# An antibody Fv against a DUF7768 domain

The binder covers two helical stretches and the C-terminal tail of its target, a DUF7768 domain-containing protein from the Patescibacteria group, possibly shown here as a single domain. This surface mixes hydrophobic side chains with arginines.

Target: MKTTKLVLVSYPLEGNLLTCLDEIQKICINVQRAKYIPVAPQIFAIADKQNTDEQVRKVVLNCTKMCLSNMLVNELWMYGSVLTRDMIVSVRLASRYKIPIVPKSEIALRIFMP

Starting Fv: VH: EVQLVESGGGLVKPGGSLKLSCTASGFTFSSQGMSWVRQTPEKRLEWVAFINKDGNIKYYPDTVKGRFTISRDNAENTLYLQMSSLKSEDTAIYYCARRLETYFEYWGLGTTLTVSS VL: DIQMTQSPSSLSASLGGRVTITCKASQDILSLVAWYQHKPGKGPRLLIHYADLLGPGIPSRFSGSGSGRDYSFSISNLEPEDVATYYCLQYYDGPSFGAGTKLELK

The predicted pose of the binder on its target:
């Protein structure tokens, strides 16, 4: 059986969330082209128009915590031009559960390069 | 048990050169980033070099950039620090450290460099 | 460069007591802080990482807390083996250490 890795996408949800959604969709396409399965709770959280920005961040954080704490994903891939407190919660959980942290942005590379 | 053993320290005159070694065991050396960190006579800790697991990415603080070169031999489980143009300020105990993300997870016992005229 | 201002520079405390050491960063470092114990003739030992997570094999009488720029490290139920120098480390941008705190027993 071929093992395909599930990749949790970490992205800063700041500013215009529709702009964030556009970037996250591009990221997921690139992850798929690299032969990984992207897991991006941001997509369905932003798509729910009834969510306020705060509710979007809370939904994404809760989903992310569940994925990492139950080891439902194989790696955490970090994107975006800034690093947020919610992204650090994800990093701490990934570290605790020995889930590899893969930096993809310039700031994440500077901080988390293996 | 993770073990890091530094060697190659000694007494060197200013302007001189010295190469430190660190032998690693108890973990997969080729899968881990490594660093050198030094303790000055004033008991301050200073990071001095980083090398990634593949050896193709290296970082240095400005205080040593251009004078120090970190390298590794993954087949021999050995980390190196080539130091040149040594100054009295380089006098320190040099530790080899295994890096997890950017913090230093395990450290060796240290090897002492003294730079004096 | 991110400066870590560690205080106090030295502490004296009784067996079984509790001590607290602080580090203040020159900017927000998003809890990217580690705490180390260093004894003469040995390499430093990781106690705490990500501000409040215990390192492997570290007893729970060691603890850390803080956010933003302000971080604290505490030892409860002090034991003779806790005599050491303690250092904070920020690893947000270009790792840098606090100046250290020497802990002695009364």
């Amino acid at each position: 059986m071929k093992t395909t890795k599930l990749v949790l996408v970490s992205y800063p949800l700041e500013g215009n969330l529709l702009t964030c959604l556009d970037e996250i969709q591009k990221i997921c396409i690139n992850v798929q082209r690299a032969k990984y399965i992207p897991v991006a709770p941001q997509i369905f959280a932003i798509a729910d128009k009834q969510n306020t920005d705060e509710q979007v961040r809370k939904v994404v954080l809760n989903c992310t915590k569940m994925c990492l704490s139950n080891m439902l994903v194989n790696e955490l891939w970090m994107y975006g031009s800034v690093l947020t407190r919610d992204m650090i919660v994800s990093v701490r959980l990934a570290s605790r559960y020995k889930i590899p942290i893969v930096p993809k942005s310039e700031i994440a590379l500077r901080i988390f390069m293996p | 048990e993770v073990q890091l053993v530094e060697s190659g320290g000694g007494l060197v005159k200013p302007g001189g050169s010295l190469k430190l070694s660190c032998t690693a065991s108890g973990f997969t050396f080729s899968s881990q980033g490594m660093s050198w960190v030094r303790q000055t006579p004033e008991k301050r800790l200073e990071w001095v070099a980083f090398i990634n697991k593949d050896g193709n990415i290296k970082y240095y603080p400005d205080t040593v950039k251009g004078r120090f070169t970190i390298s590794r031999d993954n087949a021999e489980n050995t980390l190196y620090l080539q130091m040149s143009s040594l100054k009295s300020e380089d006098t320190a105990i040099y530790y080899c450290a295994r890096r997890l993300e950017t913090y230093f997870e395990y450290w060796g016992l240290g090897t002492t460099l003294t730079v004096s005229s | 460069d991110i400066q870590m201002t560690q205080s106090p520079s030295s502490l004296s405390a009784s067996l079984g007591g509790r001590v607290t050491i602080t580090c203040k960063a020159s900017q927000d470092i998003l809890s990217l802080v580690a705490w180390y114990q260093h004894k003469p003739g040995k390499g430093p030992r990781l106690l705490i990482h990500y501000a409040d997570l215990l390192g492997p094999g570290i007893p729970s009488r060691f603890s850390g807390s803080g956010s933003g720029r302000d971080y604290s490290f505490s030892i409860s139920n002090l034991e003779p083996e806790d005599v050491a120098t303690y250092y904070c480390l920020q690893y947000y941008d270009g790792p840098s250490f606090g100046a250290g705190t020497k802990l002695e027993l009364k």

HC and LC denote the binder's heavy and light chains, each numbered sequentially. All structures are computed, and any gain or loss of binding is likewise calculated, not measured. Each trial modifies the working design, the best found so far.

## The light chain along the arginine-bearing helix

Trial 1. Could LC Leu53Ile/Tyr92Leu give the binder a tighter hold on the target?

Result: No, the predicted hold is looser. LC Ile53 rests against target Arg92 as leucine does. LC Leu92 still grazes target Leu83 and Ile111 but loses tyrosine's faint touch on Ile107. These small differences do not clearly explain the decline.

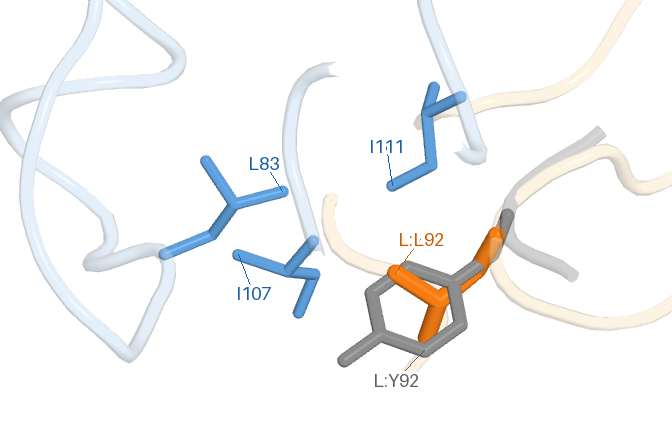
LC Tyr92Leu near target Leu83, Ile107 and Ile111, with the old side chain gray, the new one orange and target residues blue. In every panel, a dashed line is a polar contact in that particular model; the discussion ignores those that don't recur across predictions.

Trial 2. Would you expect LC Asp28Val/Leu30Met to loosen the hold?

Result: Yes, it loosens in the model. LC Val28 gives up aspartate's slight contact with target Arg85, removing a negative charge near that arginine. LC Met30 keeps target Arg85 and Ile88 but trades Leu83 for Thr84. Either change could be responsible.

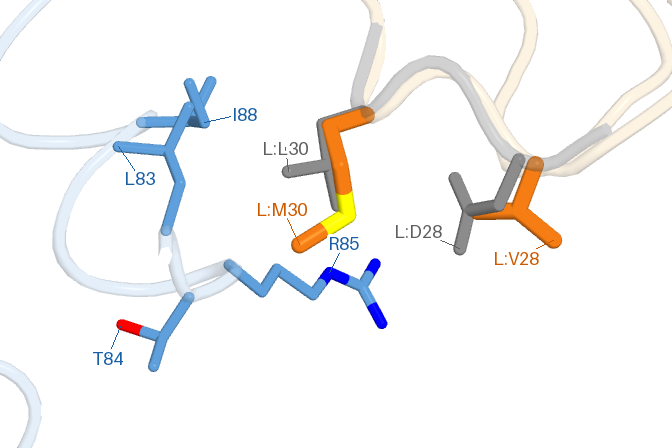
LC Leu30Met and Asp28Val beside target Leu83, Thr84, Arg85 and Ile88.

Trial 3. Does LC Leu53Glu/Tyr91Phe give the target a stronger partner than the working design?

Result: Yes, a stronger partner is predicted, and both changes carry forward. In CDR-L2, Glu53 replaces simple packing on target Arg92 with salt bridges to Arg92 and Arg96, a plausible benefit on this positive surface. LC Phe91, like tyrosine, only brushes target Ile111. Meanwhile, target Ser95 gains a hydrogen bond from HC Glu101 and loses its contact with LC Tyr50.

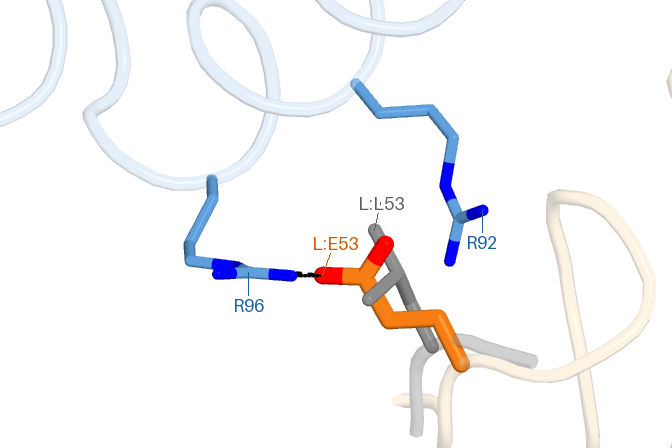
LC Leu53Glu beside target Arg92 and Arg96.

## The C-terminal tail and the neighboring helix

Trial 4. Could HC Arg99Lys/LC Ser31Asp tighten the hold?

Result: Yes, the computed hold is tighter, and this becomes the working design. In CDR-H3, Arg99 hydrogen-bonds to the backbone of target Ile111, whereas Lys99 reaches the backbones of both Ile111 and Met113. LC Asp31 forms a salt bridge with target Arg92, where serine has no stable contact. Both additions may help.

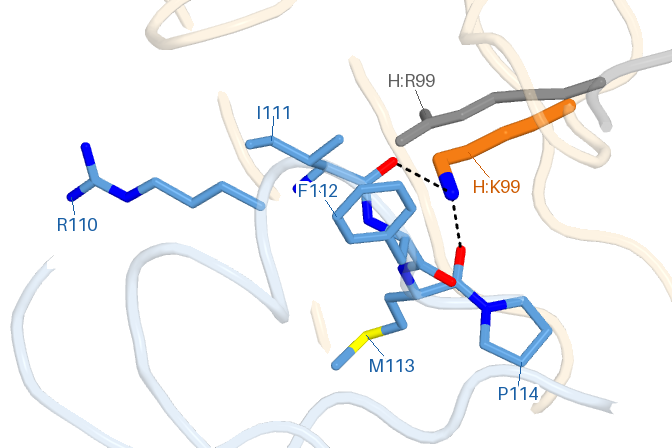
HC Arg99Lys beside the target stretch from Arg110 to Pro114.

Trial 5. Would you expect HC Lys99Phe/LC Tyr92Val to weaken binding?

Result: Yes, predicted binding is far weaker. HC Phe99 lies against target Phe112 and Met113, but its ring cannot donate lysine's hydrogen bonds. HC Asn52 and Ile57 also lose target Met113. LC Val92 gives up tyrosine's packing on target Leu83 and only skims Ile111. The new hydrophobic contacts apparently cannot offset these losses.

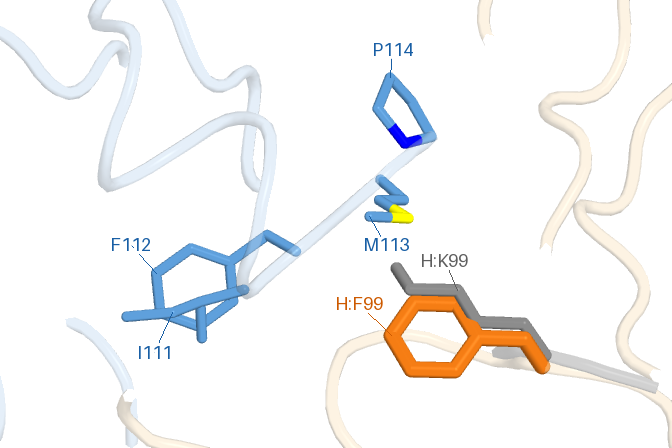
HC Lys99Phe beside target Ile111, Phe112, Met113 and Pro114.

Trial 6. Does HC Asn52Trp/LC His49Thr make a stronger partner?

Result: No, the model gives a weaker one. HC Trp52 keeps asparagine's contact with target Met113 and adds Leu109. However, HC Ile57 and Lys99 lose Met113, and HC Lys53 loses its backbone hydrogen bond to target Pro114, suggesting that the bulky ring displaces the tail. In the framework, LC Thr49 drops histidine's light touch on target Ser95.

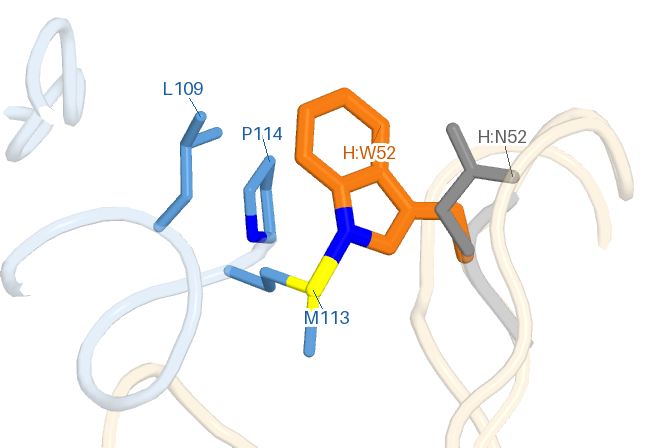
HC Asn52Trp near target Leu109, Met113 and Pro114.

Trial 7. Could HC Lys99Leu/LC Tyr50Trp give a tighter hold?

Result: No, the predicted hold is much looser. LC Trp50 preserves tyrosine's packing on target Val91 and Arg92 and the backbone hydrogen bond with Arg92. HC Leu99 makes no lasting target contact. Losing lysine's two hydrogen bonds is the likelier cause, though tryptophan may contribute.

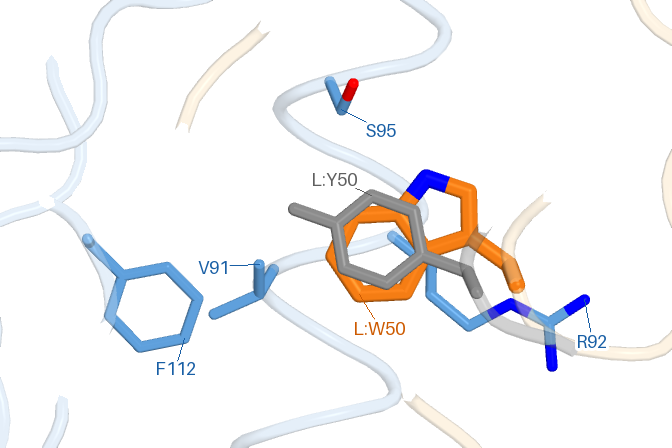
LC Tyr50Trp beside target Val91, Arg92, Ser95 and Phe112.

Trial 8. Would you expect HC Lys53Ile/LC Leu30Phe to loosen the hold?

Result: Yes, the modelled hold loosens. HC Ile53 retains both the packing and the backbone hydrogen bond with target Pro114. In CDR-L1, Leu30 contacts target Leu83, Thr84, Arg85 and Ile88, but Phe30 keeps only Arg85. A rigid ring may fit this spot less well.

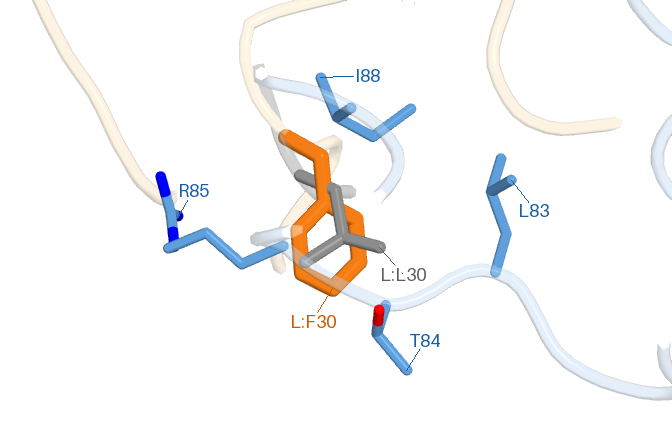
LC Leu30Phe beside target Leu83, Thr84, Arg85 and Ile88.

Trial 9. Does HC Lys99Ser/LC His49Phe give the target a stronger partner?

Result: No, a far weaker one is predicted. HC Ser99 is polar but probably too short to reach the target backbone, and LC Phe49 loses histidine's marginal contact with target Ser95. Hydrogen bonds from HC Lys53 to target Pro114 and HC Glu101 to Ser95 also vanish, although HC Thr102 gains one to the Ile111 backbone.

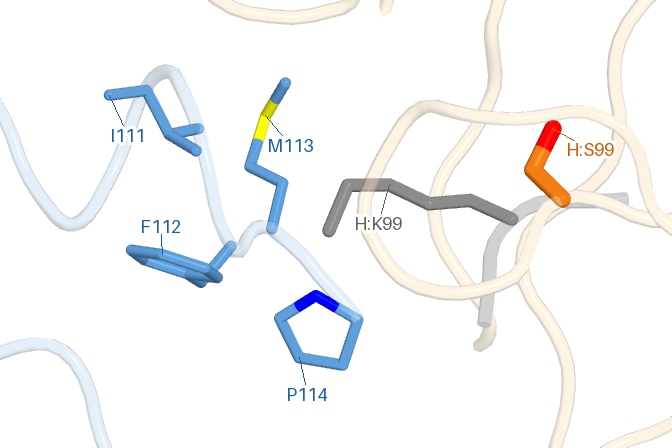
HC Lys99Ser near target Ile111, Phe112, Met113 and Pro114.

Trial 10. Could HC Gly33Val/Tyr103Phe tighten the hold?

Result: No, the computed hold stays similar, so neither change is kept. HC Val33 packs against target Met113, where glycine only grazes Pro114, and HC Glu101 gains target Phe112. Lacking a hydroxyl, HC Phe103 loses tyrosine's hydrogen bond to the target Arg110 backbone, along with its packing on Ile111. HC Asn52, Lys53 and Lys99 each lose a tail contact. Gains and losses may roughly cancel.

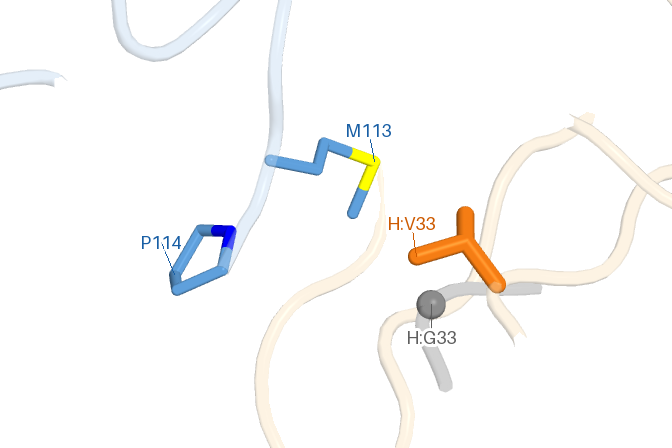
HC Gly33Val beside target Met113 and Pro114.

## CDR-H2 and the light-chain contacts

Trial 11. Would you expect HC Ile57Thr/LC Tyr92Arg to loosen the hold?

Result: No, it is predicted to tighten, and both changes are kept. HC Thr57 meets target Met113 as isoleucine does. LC Arg92 only brushes target Leu83 and Ile111, where tyrosine packs on Leu83, and LC Asp93 loses its salt bridge to target Arg110. Elsewhere, HC Glu101 gains target Ile101 and LC Tyr50 regains Ser95. Any benefit may be indirect, since the changed residues' contacts do not explain it.

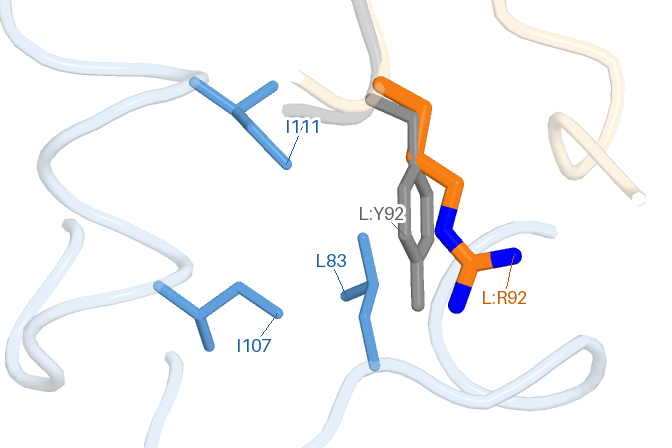
LC Tyr92Arg near target Leu83, Ile107 and Ile111.

Trial 12. Does HC Thr102Met/LC Tyr50Leu make a stronger partner?

Result: No, a weaker one in the model. HC Met102 adds target Ile111 to threonine's contact with Phe112. LC Leu50 keeps only its packing on target Arg92, losing Val91, Ser95 and the backbone hydrogen bond. HC Glu101 loses target Ser95 and Ile101, while LC Glu53 swaps its Arg92 salt bridge for a hydrogen bond to Ser95. Tyrosine's broad ring may help organize this patch.

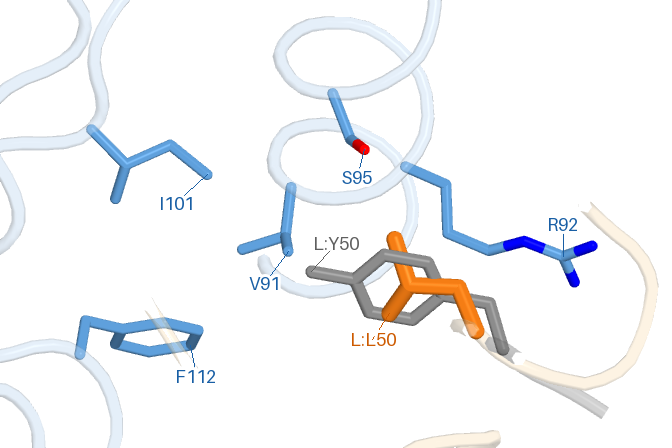
LC Tyr50Leu near target Val91, Arg92, Ser95, Ile101 and Phe112.

Trial 13. Could LC Glu53Val/Arg92Leu give a tighter hold?

Result: No, the predicted hold is about the same, and the working design stays. LC Val53 loses the salt bridge and only grazes target Arg92. LC Leu92 skims target Leu83 and Ile111 just as arginine does. The bridge seems dispensable here, perhaps because LC Asp31 and Asp52 also pair with target Arg92.

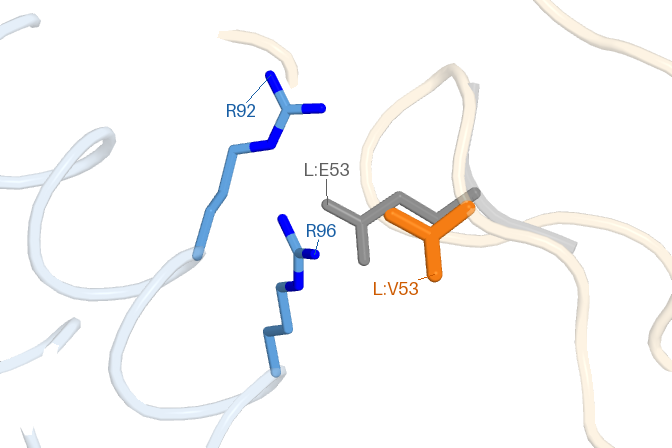
LC Glu53Val beside target Arg92 and Arg96.

Trial 14. Would you expect HC Tyr59Arg/LC Tyr50Phe to weaken binding?

Result: Yes, computed binding falls sharply. HC Tyr59 lightly touches target Leu109, Arg110 and Met113, whereas Arg59 forms a salt bridge with Glu106 and lies against Arg110, possibly meeting charge repulsion there. LC Phe50 loses target Ser95 but keeps tyrosine's other contacts. HC Lys99 loses its bond to target Met113, and HC Glu101 loses Ile101. Neither change can be singled out.

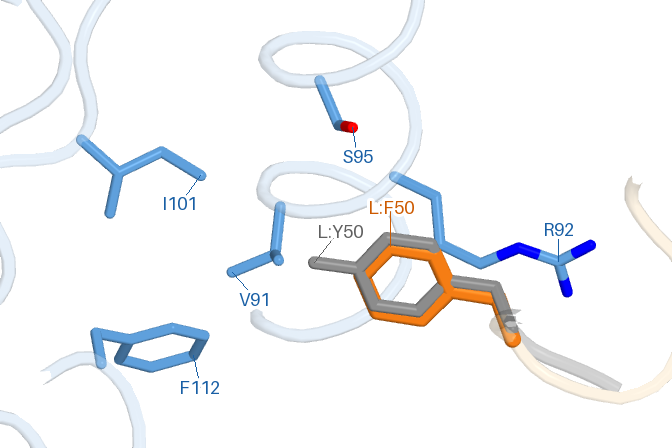
LC Tyr50Phe near target Val91, Arg92, Ser95, Ile101 and Phe112.

Trial 15. Does HC Tyr59Pro/LC Leu30Glu give the target a stronger partner?

Result: No, the predicted partner is much weaker. LC Glu30 only grazes target Leu83, Arg85 and Ile88, where leucine packs closely, probably because a charge suits this partly hydrophobic spot poorly. HC Pro59 trades tyrosine's light contacts for packing on target Met113 but may strain the binder's backbone. LC Asp93 regains its bridge to target Arg110 without rescuing the design.

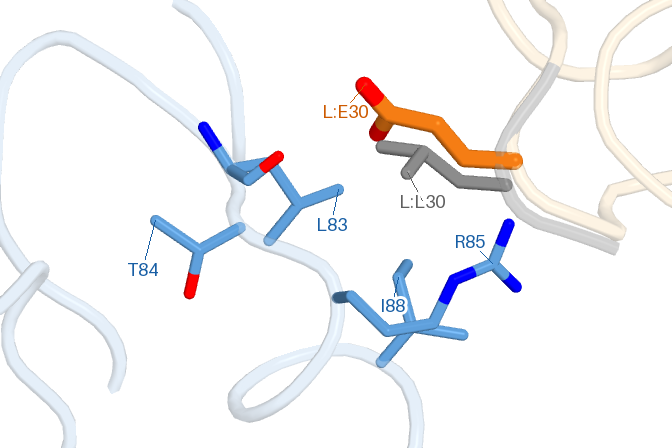
LC Leu30Glu beside target Leu83, Thr84, Arg85 and Ile88.

## The whole interface

The best design comes from trial 11 and carries HC Ile57Thr/Arg99Lys and LC Ser31Asp/Leu53Glu/Tyr91Phe/Tyr92Arg. It is predicted to bind far better than the starting Fv, with a confidently modelled interface.

Final Fv: VH: EVQLVESGGGLVKPGGSLKLSCTASGFTFSSQGMSWVRQTPEKRLEWVAFINKDGNTKYYPDTVKGRFTISRDNAENTLYLQMSSLKSEDTAIYYCARKLETYFEYWGLGTTLTVSS VL: DIQMTQSPSSLSASLGGRVTITCKASQDILDLVAWYQHKPGKGPRLLIHYADELGPGIPSRFSGSGSGRDYSFSISNLEPEDVATYYCLQFRDGPSFGAGTKLELK

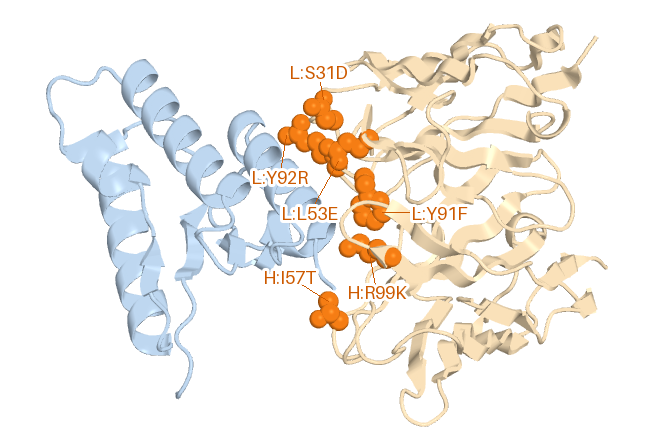
The final complex, with the target pale blue, the binder pale orange and side chains that differ from the start as orange spheres.

## What this target wants

Because the changes come in pairs, these preferences are inferences. Along the helix, the predictions favor acidic side chains facing target Arg85 and Arg92, supplied by LC Asp28, Asp31, Asp52 and the apparently replaceable Glu53. They also favor leucine at LC 30, against target Leu83 and Ile88, and tyrosine at LC 50, across Val91, Arg92 and Ser95.

At the tail, they favor a long, positive hydrogen-bond donor at HC 99, with lysine reaching the backbones of target Ile111 and Met113. HC Phe50, Asn52 and Thr57 surround Met113, HC Lys53 holds Pro114, and HC Glu101 and Thr102 engage Ser95 and Phe112 respectively.

The models argue against hydrophobic or short residues at HC 99, tryptophan at HC 52, and replacing LC Leu30, LC Tyr50 or HC Tyr59. New contacts seldom appear to pay when they disturb the hydrogen bonds to the target's tail.